# A nanobody against the strands of a Tsukamurella acyl-CoA thioesterase

A glutamate on one strand of the target, an acyl-CoA thioesterase from Tsukamurella, stood out in this site: the starting nanobody's CDR2 both packed against it and hydrogen-bonded to it. All structures here were modelled, and every effect on binding came from a calculation, not an experiment.

Target sequence: MSSPHHHTERVRVEYADTDMGGAAHAATIQLWAERAEHGLLRALGLRPEFPRRRVEIDYLAPAFYGDEIDVRIEVAATGTTSVTFDWCGVRDGTTCFTGRTVAVAVTDGAPASVPRVLSDYSGGRQDRS

Starting nanobody: QVQLQESGGGLVQAGGSLRLSCKASGILLSRYITTWYRQAPGKERELVALIFPRGSTYTVDSVKGRFTISRDNVQNTVYLEMNNLKPEDTAVYYCNAHLVGSSISYWGQGTQVTVSS

Structure prediction before any mutation:
Amino acid sequence: MSSPHHHTERVRVEYADTDMGGAAHAATIQLWAERAEHGLLRALGLRPEFPRRRVEIDYLAPAFYGDEIDVRIEVAATGTTSVTFDWCGVRDGTTCFTGRTVAVAVTDGAPASVPRVLSDYSGGRQDRS
Amino acid sequence: QVQLQESGGGLVQAGGSLRLSCKASGILLSRYITTWYRQAPGKERELVALIFPRGSTYTVDSVKGRFTISRDNVQNTVYLEMNNLKPEDTAVYYCNAHLVGSSISYWGQGTQVTVSS
């Protein structure tokens, strides 16, 4: 059996997640992606201790109070010290957002080698860095 | 010029199977989230399945177990294999390619699937 390289985190839009118009805040979407990332890392036996270097998001459709979103994430690439995740959020047949996160493996505050479970998992593809 | 061309639709009896193809030119689908949507007459367009650049997939519950999305990187083509088709699967099926984390998105023109009882 292959190890999982993807994860789905189901989230529900709560009142605290929304702006005055009733739509989920942009910041909430980043937090949901973070939860999905942590779920993937946990499934691989890793602690969620990867500082972020870059996050790119496209907002395609609003999500409103009470909506349930499947946040799907996969390991897209690994470099020597970096991991790239691709993710999207799907609500009831609609893609609401997509994103990409670049995170850095660190030891004692300095960039370190990406854990082998992540580099083996992504099939050996490397970022240009 | 970027183009997505769907094919493989048609008329099929309930319980039958079809394989849809979405062939791309001008982009490499292995760099995009590729999604099959469908739209039945009088209904809103709905997501059916998607495949990520690295090949992981998501399929909506209503077709899980019956539909499978896949990609052939050599042919630069994404497929939707549809088994045990039902009349409610009747729709125009559209292919979409979306560059992760951006507004860049491409649509095909659609292919009709009709499932008769």

Numbering is sequential along each chain, not an antibody scheme. The glutamate was target E74. CDR3 lay around target T98, while framework L47 packed on target V90 and G93. Each round altered the best design so far and was compared with it.

## CDR2 along target R72 and E74

Round 1 swapped S to D at position 56. The serine had packed on target H5, H6 and E74, hydrogen-bonding to E74 through both backbone and side chain. Predicted binding was weaker. No reliable pose emerged, but aspartate probably replaced a hydrogen-bond donor with a charge that E74 repelled.

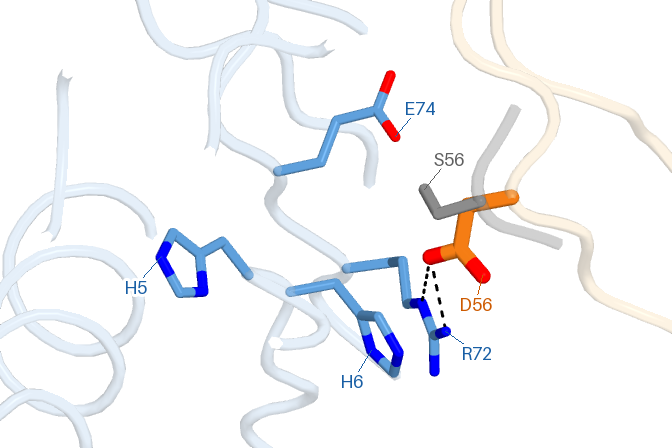
S to D at position 56 near target H5, H6, R72 and E74, with the old side chain gray, the new one orange and target residues blue. Only one of the repeated predictions is pictured each time, with dashes for its possible hydrogen bonds; the text goes by what most predictions agree on, which may be fewer bonds.

Round 2 combined T to Y at position 57 with S to N at position 102 in CDR3. T57 had made a backbone hydrogen bond to target R72, and S102 had grazed target D58 and T98. Predicted binding was about the same, and neither swap was kept. Y57 retained the bond, which needed no particular side chain, and N102 only brushed D58.

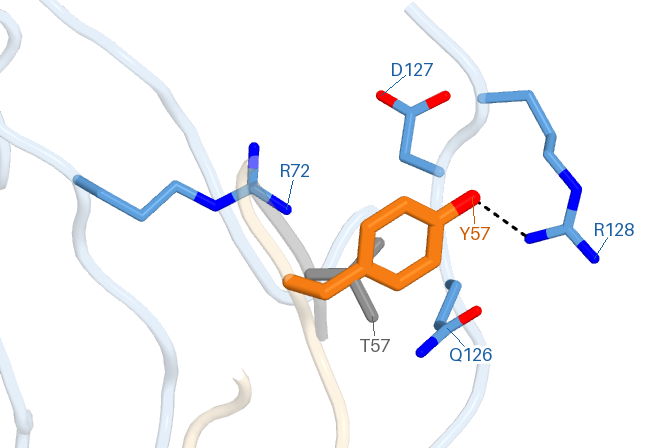
T to Y at position 57, with target R72, Q126, D127 and R128.

## CDR1 and CDR3 around target T98

Round 3 tried I to V at position 33, where the CDR1 isoleucine had lightly touched target C88 and T98. The swap was predicted to weaken binding. The variant could not be placed confidently, and such faint starting contacts did little to explain the loss.

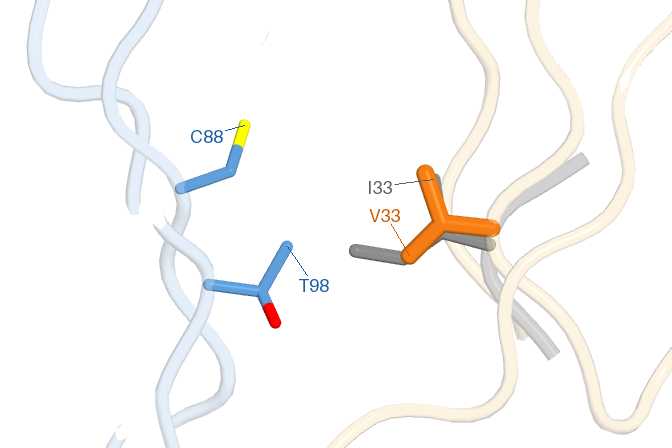
I to V at position 33, with target C88 and T98.

In round 4 the swap was G to L at position 101, whose backbone had hydrogen-bonded to target T98. Predicted binding came out weaker. The pose was uncertain; a side chain here may have crowded the target or hindered a loop shape that glycine allowed.

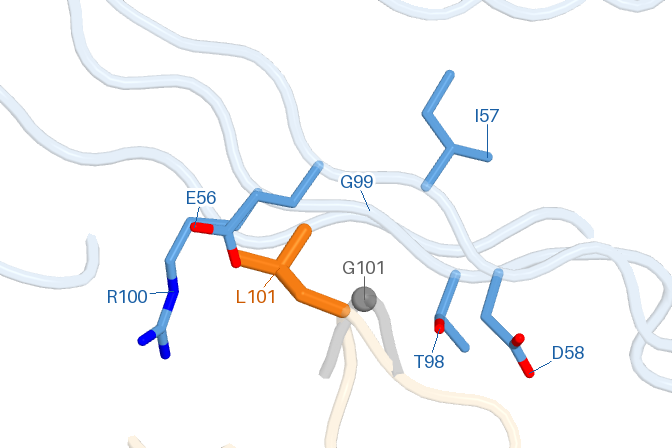
G to L at position 101, laid onto the earlier design's pose near target E56, D58, T98 and R100.

Round 5 changed V to N at position 100. The valine had packed on target D86, G99 and R100. This was predicted to weaken binding, and no dependable pose was found. Despite its charged neighbours, the spot probably suited a nonpolar, branched side chain better than an amide.

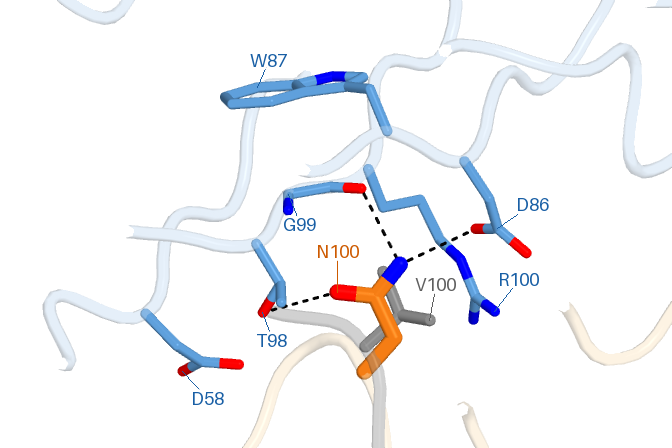
V to N at position 100, with target D86, T98, G99 and R100.

Round 6 paired I to A at position 33 with H to R at position 98. I33 had skimmed target C88 and T98, while H98 had packed on target L60 and T98 and hydrogen-bonded to the latter. Predicted binding was weaker, with no settled pose. Shortening I33 had already been unfavourable, so the arginine's share could not be judged.

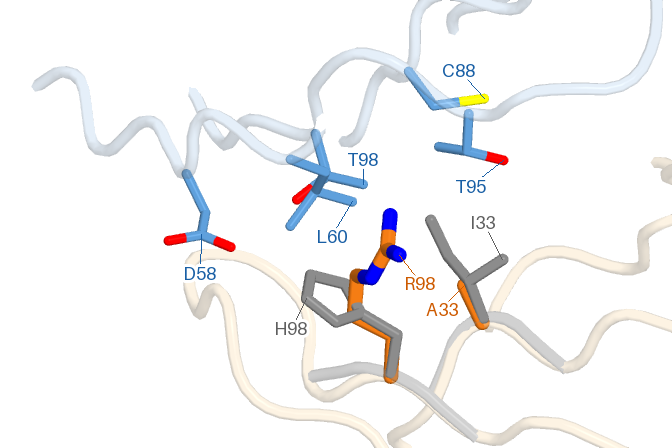
H to R at position 98 and I to A at position 33, laid onto the earlier design's pose near target L60, C88 and T98.

Round 7 tested S to T at position 102, the serine at the fringe of target D58 and T98. Predicted binding was essentially unchanged, and the starting nanobody remained the best design so far. Threonine hardly reached D58, suggesting that this side chain contributed little.

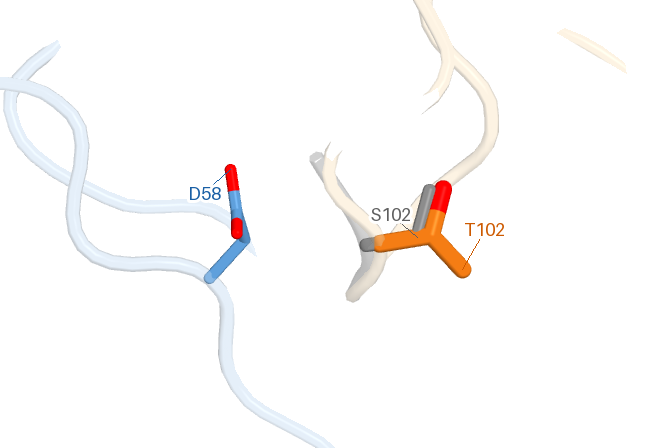
S to T at position 102, beside target D58.

## CDR2 over target C88 and E74

Round 8 swapped F to V at position 52. The ring had lain across target R72, E74, D86, W87 and C88. The swap was predicted to weaken binding. Though the model gave no trustworthy pose, valine was probably too short to cover this patch.

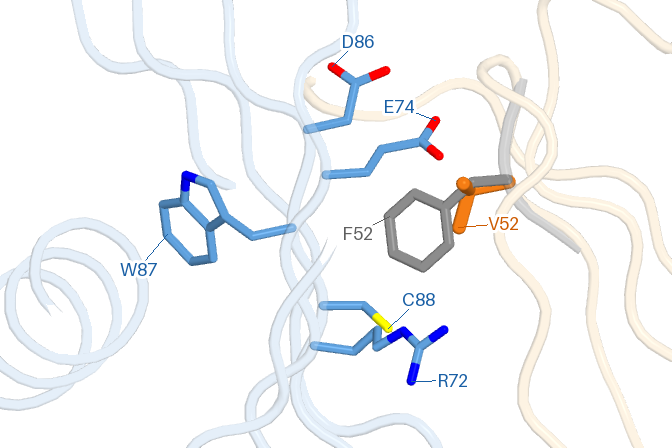
F to V at position 52, laid onto the earlier design's pose with target R72, E74, D86, W87 and C88.

Round 9 tried S to E at position 56, again replacing the serine that bonded to target E74 and packed on H5 and H6. Predicted binding was weaker, and the placement was uncertain. Both acids had now fared badly here, consistent with repulsion from E74 or loss of the hydroxyl's bond.

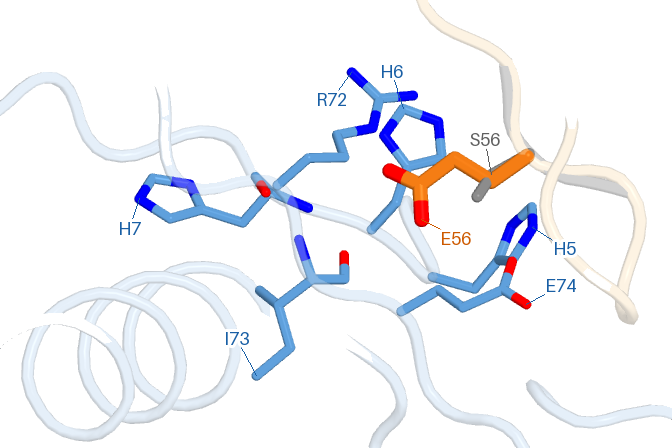
S to E at position 56, laid onto the earlier design's pose near target H5, H6, R72 and E74.

In round 10 the swap was F to M at position 52, the ring spanning target R72, E74, D86, W87 and C88. Predicted binding was stronger, making this the best design so far. Methionine kept that packing except for R72. Binder I33 now packed on C88, and binder H98 moved its hydrogen bond from target T98 to D58. A long, flexible, nonpolar chain may have covered the patch while letting neighbouring loops settle.

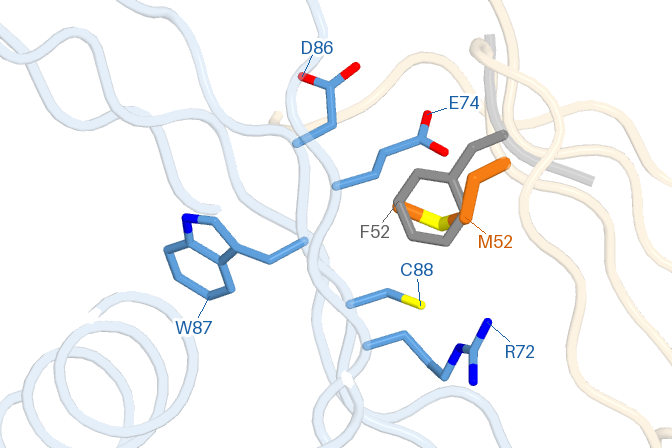
F to M at position 52, with target R72, E74, D86, W87 and C88.

Round 11 changed R to A at position 54. In the M52 design, the arginine had made a backbone hydrogen bond to target E74 and packed on E74, A76 and the similarly charged R125. The swap was predicted to strengthen binding and was carried forward. Alanine kept the backbone bond and packed on target P4 and E74. Relief of repulsion from R125 was a likely reason.

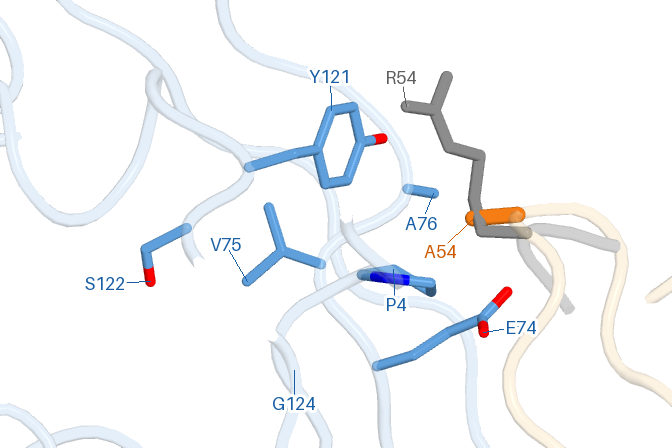
R to A at position 54, with target P4, E74, V75 and A76.

## The loops around target D70 and D86

Round 12 combined Y to N at position 58 with G to Y at position 101. Y58 had hydrogen-bonded to target D70 and packed on D70 and V90; G101 had made a backbone bond to target T98. Predicted binding was far weaker, and no convincing pose remained. Losing the tyrosine's reach, adding bulk at 101 as in round 4, or both could have been responsible.

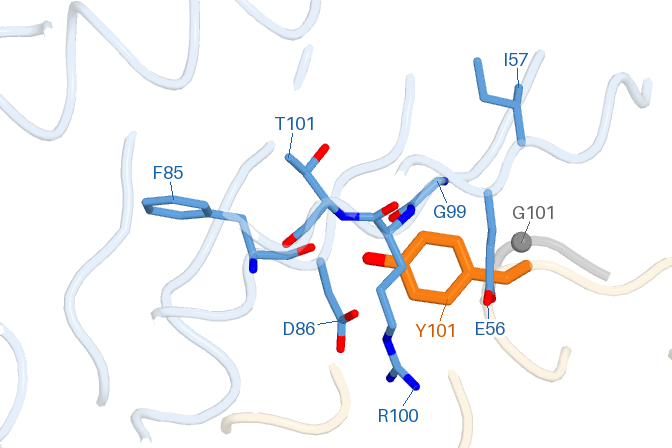
G to Y at position 101, laid onto the earlier design's pose near target E56, F85, D86 and R100.

Round 13 tried P to N at position 53, where proline had made only glancing contact with target E74 and D86. This was predicted to weaken binding greatly. Yet asparagine gained a backbone hydrogen bond to E74 and a side-chain bond to D86, while binder I33 lost its packing on target T98. These contacts did not explain so large a drop.

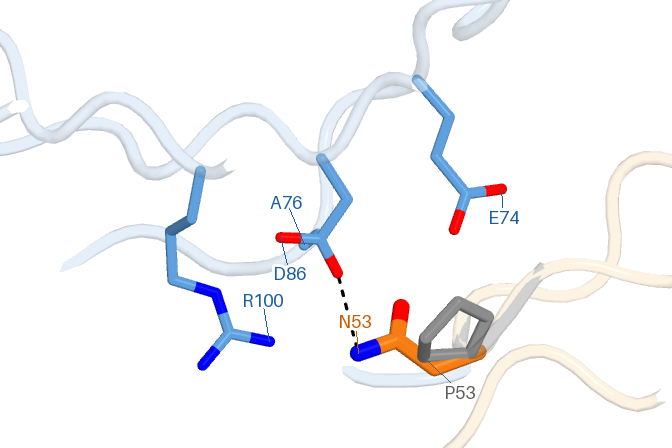
P to N at position 53, with target E74, A76, D86 and R100.

Round 14 paired P to R at position 53 with V to I at position 100. The proline had grazed target E74 and D86, and the valine had packed on target D86, G99 and R100. Predicted binding was stronger, and both swaps joined M52 and A54 in the best design so far.

R53 made a backbone hydrogen bond to E74 and a salt bridge with D86, although it sat near the positive target R100. I100 kept the valine's contacts. The backbones of binder G101 and S102 now bonded to target D58, with G101 releasing T98. The salt bridge, fuller nonpolar packing or both may have helped, since neither swap was tested alone.

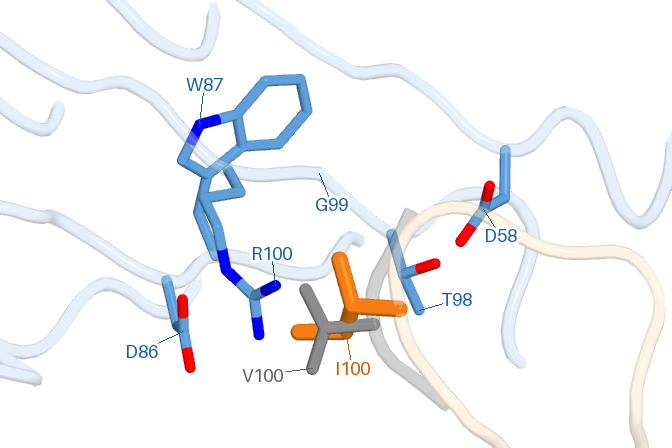
V to I at position 100, with target D58, D86, G99 and R100.

Round 15 swapped M to N at position 52, where methionine by then packed on target R72, E74, D86, W87 and C88. Predicted binding was much weaker, so methionine stayed. The pose was unresolved, but a short, polar amide probably could not provide the cover that phenylalanine or methionine had.

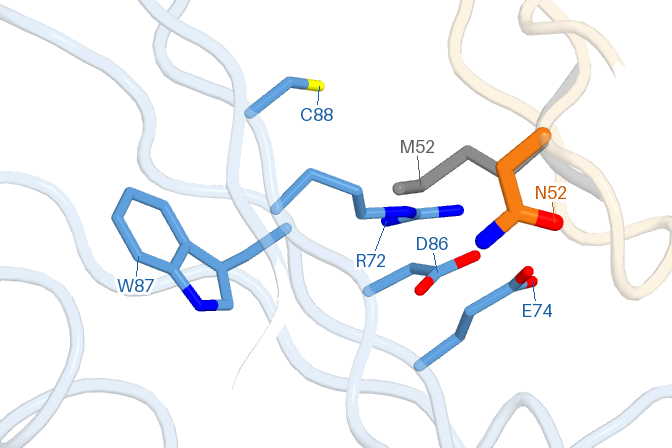
M to N at position 52, laid onto the earlier design's pose with target R72, E74, D86, W87 and C88.

## The assembled interface

The best design overall came from round 14 and carried M52, R53, A54 and I100. Its predicted binding was far stronger than the starting nanobody's, and its interface was modelled with confidence.

Final nanobody: QVQLQESGGGLVQAGGSLRLSCKASGILLSRYITTWYRQAPGKERELVALIMRAGSTYTVDSVKGRFTISRDNVQNTVYLEMNNLKPEDTAVYYCNAHLIGSSISYWGQGTQVTVSS

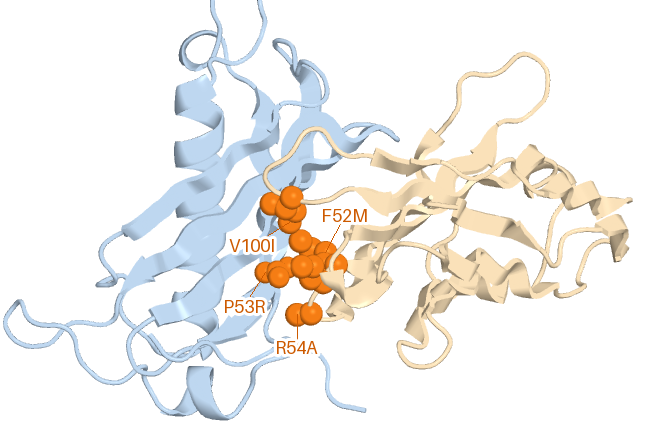
The final complex, with the target pale blue, the binder pale orange and side chains that differ from the start as orange spheres.

## What this target wants

The predictions favored a CDR2 that laid its backbone along target R72 and E74, with a long nonpolar side chain at binder position 52 covering D86 to C88. Methionine did best there. They also favored alanine over arginine at 54, and serine at 56 to bond with E74. Arginine at 53, facing target D86, was favored together with isoleucine at 100.

Binder I33, G101 and the nonpolar character of position 100 appeared worth keeping. L47, Y58 and H98 also carried contacts, though none was changed alone. Positions 57 and 102 seemed tolerant, contributing mainly through their backbones.

The predictions disfavored acids at 56, short side chains at 52, trimming at 33, bulk at 101, and asparagine at 53 or 100.